# Minibinder mutations against a DUF2383 domain-containing protein

The target is a DUF2383 domain-containing protein from Bacteroidota.

Target sequence (possibly one domain of the protein): MSKSNSNIALMEKLLTHLKNTKLHYLKAADHANRSERKRFFNQQAMLRNRFFQEILSELQNLGIEFDDLIISRFNFDQLLISSIDTLKLPAVEKCLEADKVLLEHYETLLDDSFKKEKFLQHKSSIEVAIEQNMVLSMHYQKKNINL

Starting binder: MLTVEEHAKKIEEKKKEYKKASSDKERLNIFLEAAEIAEEFLEEHGLKSLAKEIKEQIKEIRKRLQ

Predicted structure:
Amino acid sequence: MSKSNSNIALMEKLLTHLKNTKLHYLKAADHANRSERKRFFNQQAMLRNRFFQEILSELQNLGIEFDDLIISRFNFDQLLISSIDTLKLPAVEKCLEADKVLLEHYETLLDDSFKKEKFLQHKSSIEVAIEQNMVLSMHYQKKNINL
Amino acid sequence: MLTVEEHAKKIEEKKKEYKKASSDKERLNIFLEAAEIAEEFLEEHGLKSLAKEIKEQIKEIRKRLQ
């Protein structure tokens, strides 16, 4: 199929991962004990939502309507993420895991033939968040405290 | 108040009902019921930001059922 159709499929997958990551960050914000940590997690959730809207806008500019996308269907996995039992991992580690998956998808989308400056900025922001969450995850392990 | 396991089981049961449903309206009602269960669970456990996100979905679903 055309390169453009492959990029559309990748952007559609990004919508799902961005939505799921937003929910993980909202969960982390709800669990955070410190206001600066809660603020950080809420800010990350808002960024994932903004990235979601920007990817959606690009798909719409390509003539793909929201109702034609898989993300427009109601998603029980998102309900489970909202209420999930991440039994063995702190909320920070789930956010880190989700951001790494997200980064992997951006790296696949952003090859030499498809480089949008706005999406490169998304990738950079996610890379910074991964670094910050790695530090937070190490602190949690050492002090055995909830963030 | 439900445990996380009891809640997840209730949501999975709704997912099974959703797959068996024969109409779009029936599927939308089943998802609405699941979303209401999830919203209540999140409120009971103090997960306000997640609960607010689900409340917005419930409002959208109810509009579509009109």

All structures and effects on binding are computational predictions, not measurements.

## V to I at position 4, E to H at position 12

In the binder's first helix, V4 rests against target D85 and E12 grazes target L80. The mutant scores about level with the starting design and is not kept. I4 reaches target I84 and L87, while H12 stays peripheral. Binder K14 and L50 lose contacts with target F76 and S82, respectively, perhaps offsetting any gain.

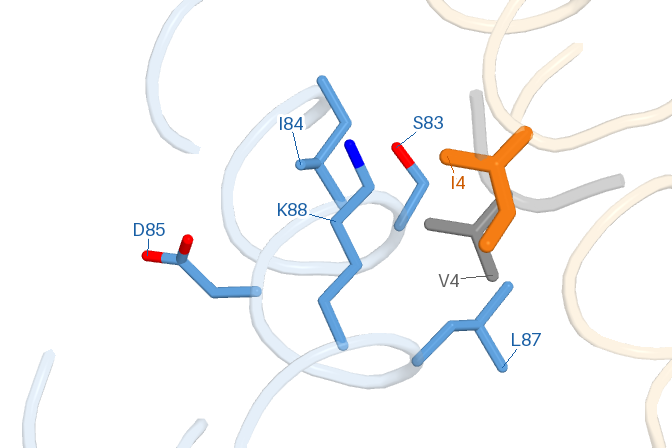
V to I at position 4 near target I84, D85 and L87, with the old side chain gray, the new one orange and target residues blue. Here and below, any dashes link polar atoms that lie close in one sampled model; only those that persist from model to model count as bonds in the text.

## K to A at position 48, E to F at position 53

In the binder's third helix, K48 brushes target D30, while E53 forms a salt bridge with target K22 and lies against L26. The mutant underperforms in silico, and the model cannot place it reliably. Phenylalanine cannot pair with a lysine's charge as glutamate does, a plausible cost, though the two mutations are not separated.

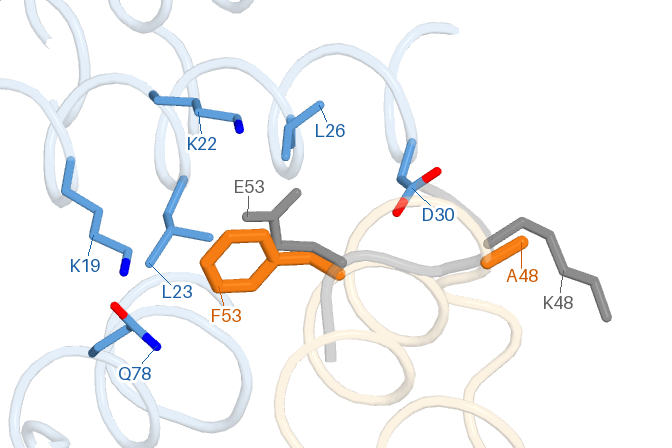
E to F at position 53 and K to A at position 48, near target K22, L26 and D30.

## K to N at position 15, K to R at position 48

Binder K15 contacts target F76 and pairs with D77, and binder K48 lies at the fringe of target D30. Together these mutations are predicted to be harmless but no improvement, and are set aside. N15 keeps the F76 contact without the salt bridge, suggesting that this charge pair is dispensable. R48 remains marginal.

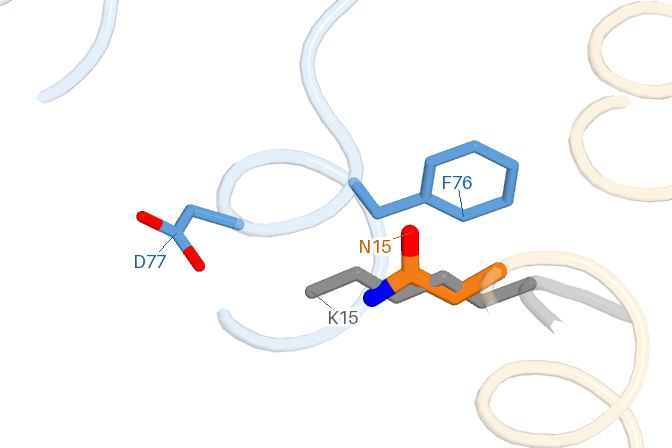
K to N at position 15, beside target F76 and D77.

## K to Q at position 15, S to A at position 49

Binder K15 again starts against target F76 and D77. Binder S49 touches target L26 and hydrogen-bonds to D30 through both side chain and backbone. The mutant scores above the starting design and becomes the best design so far.

Q15 retains F76, and A49 retains L26 and the backbone bond to D30. Binder I11 moves from target L80 to F76 and I84, and binder Y18 gains a hydrogen bond to the target's F74 backbone. Better seating of the first helix may explain the gain, and alanine's preference for helices could contribute.

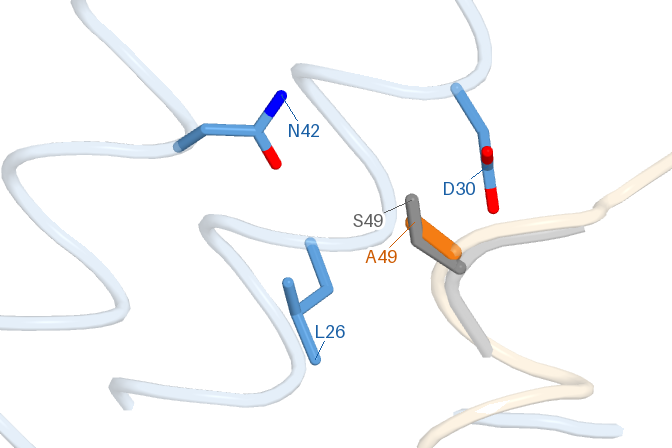
S to A at position 49, near target L26, D30 and N42.

## F to I at position 31, Q to M at position 57

F31, in the binder's second helix, spreads across target F74, N75, F76, Q78 and L79. Binder Q57 touches target F74. The mutant is predicted to bind more weakly than the best design so far. I31 reaches only F74 and F76, M57 stays on F74, and binder Y18 loses its hydrogen bond. Reduced packing with little compensation may be responsible, but neither mutation can be blamed alone.

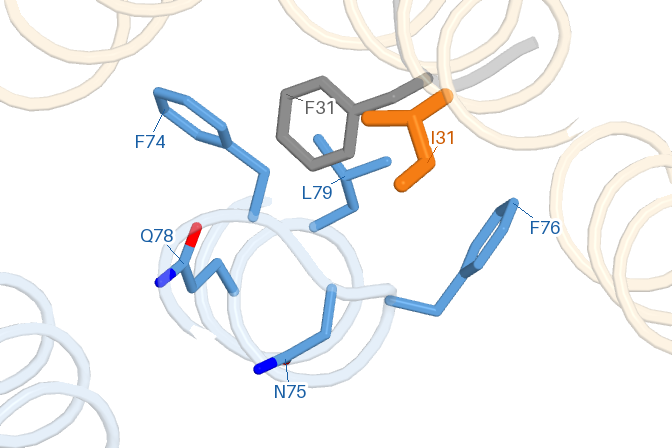
F to I at position 31, beside target F74, F76 and L79.

## Y to F at position 18, E to M at position 53

Binder Y18 leans on target F76 and hydrogen-bonds to the F74 backbone, while binder E53 contacts target K22 and L26. The mutant scores far below the best design so far, with no dependable binding mode. This is another setback involving removal of the charge at position 53, which suggests that the K22 salt bridge matters, although the tyrosine hydroxyl is lost too.

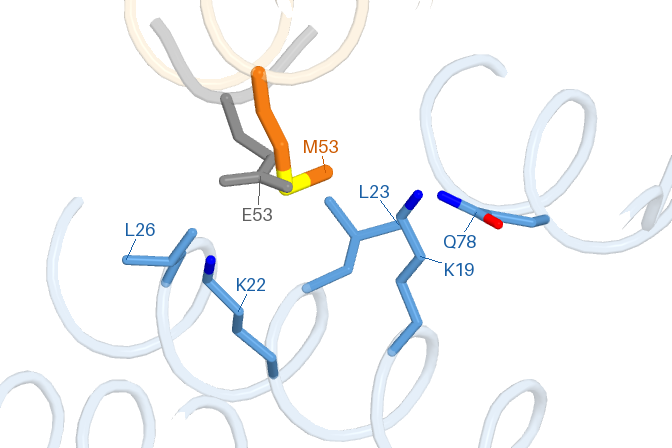
E to M at position 53, near target K22, L23 and L26.

## Y to F at position 18, A to W at position 35

Binder Y18 contacts target F74 and F76 as before, and binder A35 only skims target L79. This mutant is much less likely to bind, by the model, which finds no convincing arrangement for the complex. Tryptophan may be too large for the space beside L79. The result does not show whether F18 is itself harmful.

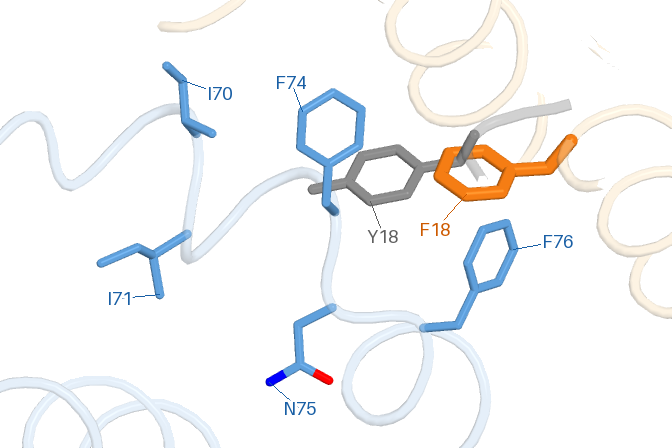
Y to F at position 18, near target I71, F74 and F76.

## F to I at position 31, L to F at position 42

Binder F31 covers target F74 through F76, Q78 and L79. Further along the second helix, binder L42 meets the polar target residues S82 and T86. The mutant is predicted to bind much more tightly and becomes the best design so far.

The binder shifts on the target. I31 touches only F74, while F42 takes up L79. Binder I11 moves onto target L79 and L80, and binder H7 hydrogen-bonds to the L79 backbone. The smaller residue at 31 and the larger one at 42 may together let the target's hydrophobic stretch settle more snugly. Since I31 also appears in a weaker mutant, its value probably depends on its partners.

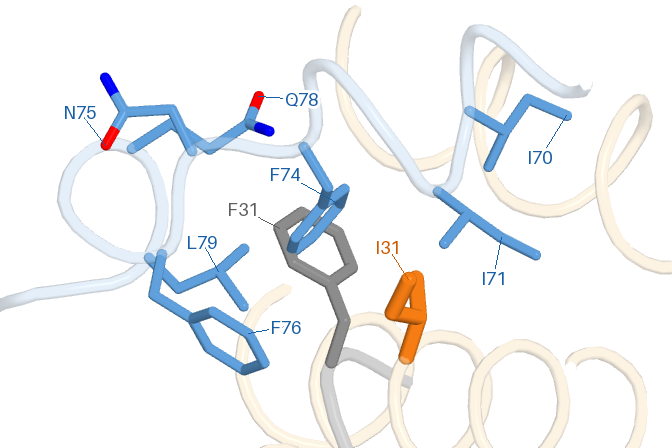
F to I at position 31, with target I71, F74, F76 and L79.

## Y to F at position 18, I to A at position 37

In the shifted pose, binder Y18 contacts target F76 and hydrogen-bonds to the I71 backbone. Binder I37 has no persistent target contact. The mutant outperforms its parent in silico and is carried forward as the best design so far.

F18 keeps F76 without the hydrogen bond, binder I11 regains target F76, and A37 stays off the interface. A wholly nonpolar ring may suit this patch, or A37 may act through the binder's fold. The earlier setbacks with F18 may therefore reflect its partner mutations or the earlier pose.

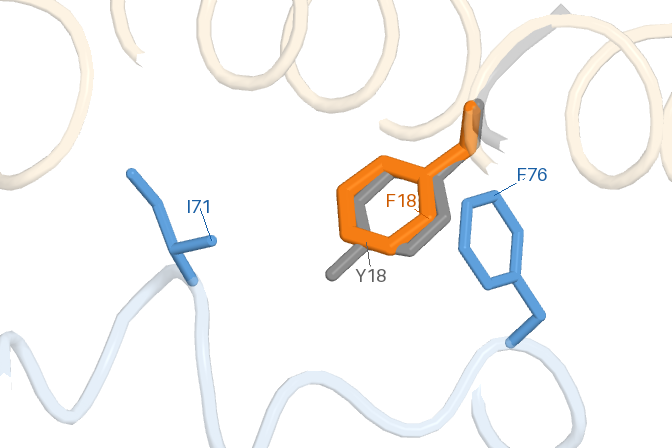
Y to F at position 18, beside target I71 and F76.

## R to T at position 27, A to M at position 34

In the binder's second helix, R27 lies against target I71 and A34 lightly touches target F76 and L79. The pair is predicted to be very harmful, leaving the binder's placement uncertain. Methionine may crowd F76 and L79, and threonine may be too short to cover I71.

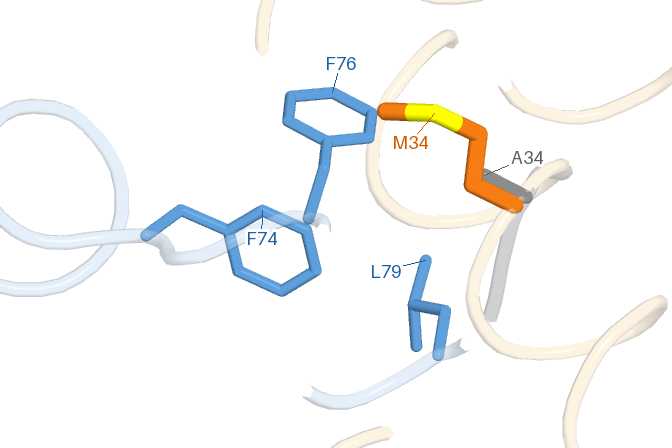
A to M at position 34, superimposed on the earlier design's pose, near target F74, F76 and L79.

## A to G at position 49, L to I at position 50

The backbones of binder A49 and L50 hydrogen-bond to target D30, and L50 also rests on target L26 and K27. The mutant scores well below the best design so far. Both bonds survive and I50 adds target L23, but binder K48 loses its backbone bond to D30, and binder L47 and I54 lose target I81 and Q78, respectively. Flexible glycine and β-branched isoleucine may unsettle the start of the third helix.

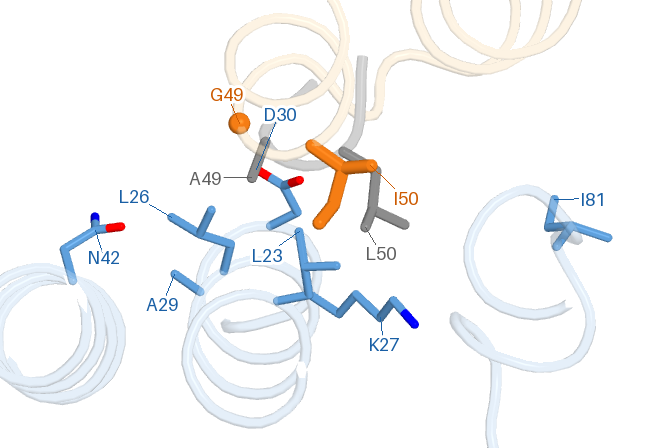
L to I at position 50 and A to G at position 49, near target L23, L26, K27 and D30.

## I to Q at position 31, L to I at position 50

Binder I31 contacts target F74, and binder L50 sits on target L26 and K27 with its backbone bonded to D30. Predicted binding is much weaker. Q31 keeps F74 and gains a hydrogen bond to the target's I71 backbone. I50 keeps the D30 bond but trades L26 and K27 for L23 and I84. Isoleucine's shape may fit poorly here, and a polar residue at 31 may add a desolvation cost.

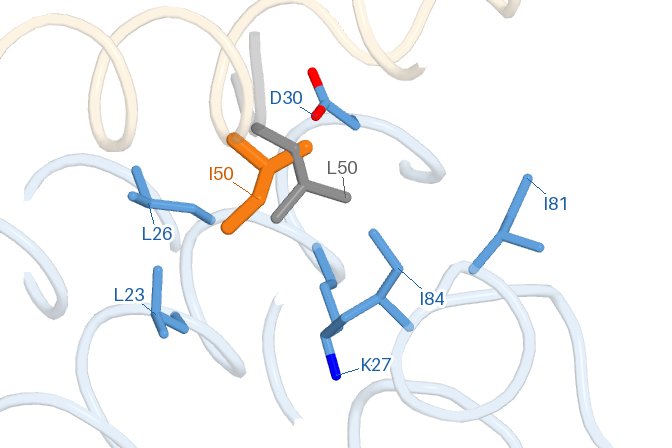
L to I at position 50, among target L23, L26, K27 and I84.

## Q to Y at position 15, L to Y at position 50

Binder Q15 touches target F76, while binder L50 engages target L26, K27 and D30. With both tyrosines, the design underperforms severely in silico and no trustworthy complex emerges. Position 15 has accepted several side chains, so overfilling the leucine's site is a reasonable suspect, though unproven.

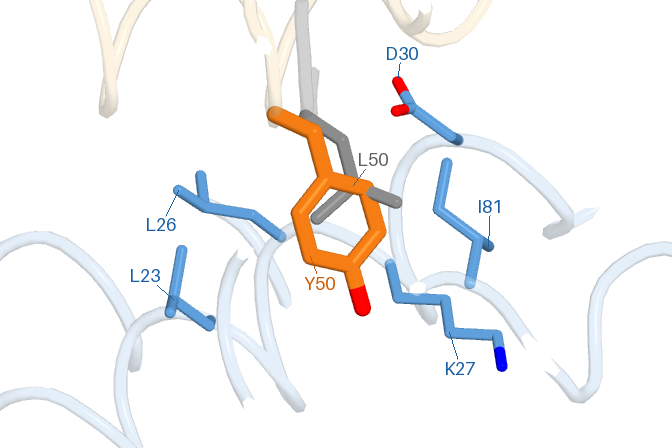
L to Y at position 50, near target L26, K27 and D30.

## E to W at position 60, I to M at position 61

Late in the binder's third helix, E60 grazes target I70 and I61 sits against it. The mutant is far less likely to bind, by the model. W60 reaches target F66, D67 and I70, but M61 makes no lasting contact, and binder R64 loses both I70 and its salt bridge with target D68. The large ring may displace more useful interactions than it supplies.

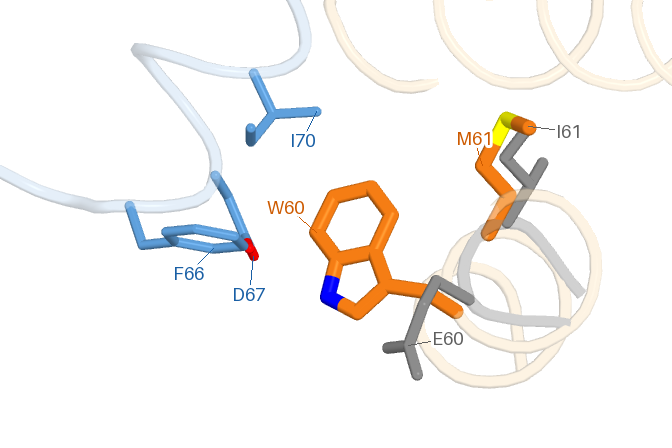
E to W at position 60 and I to M at position 61, near target F66, D67 and I70.

## D to M at position 24, A to Y at position 35

Binder D24 contacts target I71, and binder A35 just reaches target L79. These mutations are predicted to be strongly harmful. M24 keeps I71 and Y35 touches target F74 and L79, but binder I54 loses target Q78 and L79, and binder Q57 loses its hydrogen bond to Q78. As with tryptophan, bulk at 35 seems poorly accommodated, perhaps wedging this target segment away from the third helix.

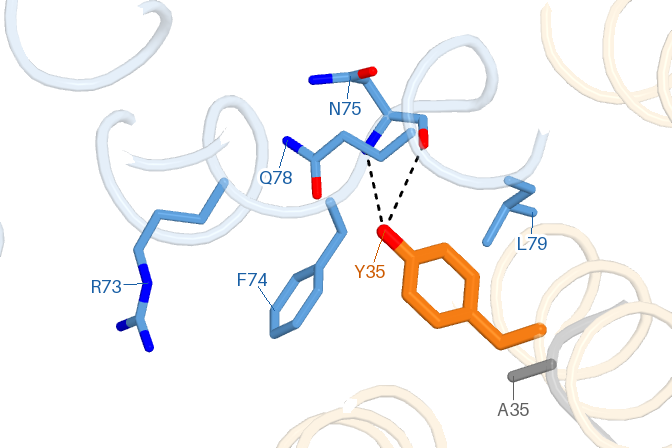
A to Y at position 35, beside target F74, Q78 and L79.

## Q to A at position 15, L to E at position 50

Binder Q15 lies on target F76, and binder L50 contacts target L26, K27 and D30. The mutant falls far below the best design so far in score. A15 still touches F76. E50 meets target L23 and forms a salt bridge with K27, but binder residues 48 to 50 all lose their backbone bonds to D30. A carboxylate so near D30 may repel it, costing more than the new charge pair returns.

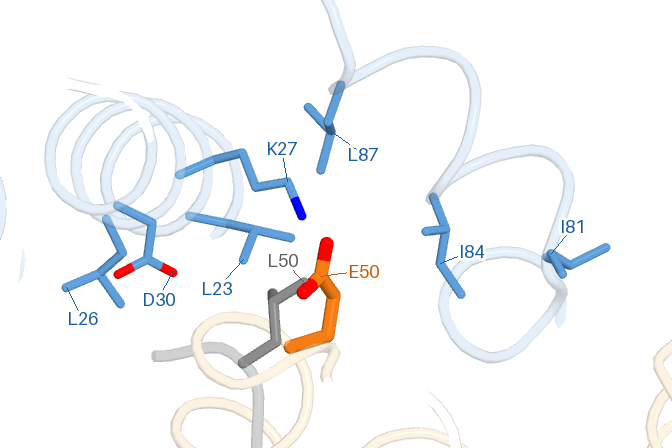
L to E at position 50, near target L23, K27 and D30.

## K to Y at position 14, I to W at position 31

Binder K14 makes slight contact with target F76, and binder I31 rests on target F74. The mutant is predicted to bind far more weakly. Y14 remains marginal, while W31 spans target F74, F76 and L79. Binder R27 loses target I71, and binder R64 loses its salt bridge with target D68. Tryptophan may be too bulky for the shifted pose.

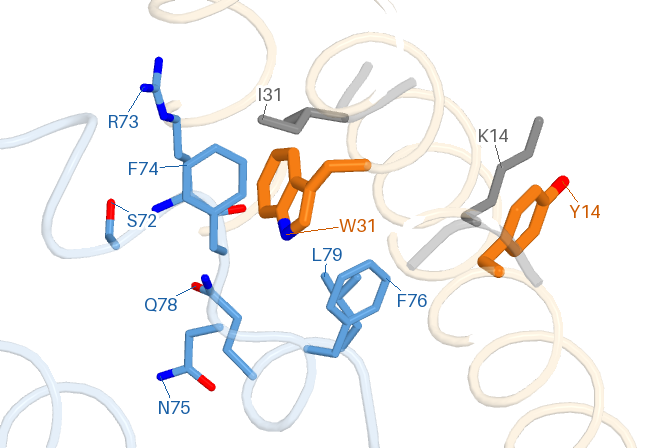
I to W at position 31 and K to Y at position 14, near target F74, F76 and L79.

## The final design and what the target favors

The best design overall carries Q15, F18, I31, A37, F42 and A49. It scores far above the starting design, and its interface is predicted with confidence.

Final binder: MLTVEEHAKKIEEKQKEFKKASSDKERLNIILEAAEAAEEFFEEHGLKALAKEIKEQIKEIRKRLQ

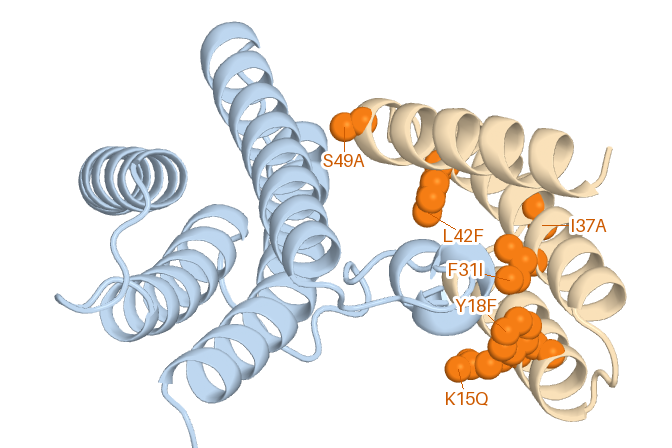
The final complex, with the target pale blue, the binder pale orange and side chains that differ from the start as orange spheres.

The predictions favor closely fitted nonpolar side chains along the target's I70 to I81 stretch. Binder I11 and F18 cover target F76, binder I31 meets target F74, and binder F42 contacts target L79 and I81. The first helix tolerates neutral Q15 in place of a salt-bridging lysine.

At the start of the third helix, they favor binder A49 and L50, with the backbone of residues 48 to 50 bonded to target D30 and the leucine against target L26 and K27. Further along, the preferred design keeps binder E53 paired with target K22, binder Q57 bonded to target Q78, and binder I61 and R64 on target I70, with R64 also pairing with target D68.

Because mutations come in pairs, individual preferences remain inferences. The predictions weigh against bulk at binder positions 34, 35 and 60, tryptophan or glutamine at 31, glycine at 49, replacing L50 and removing the charge at 53. Extra local contacts tend not to pay when established ones elsewhere are lost.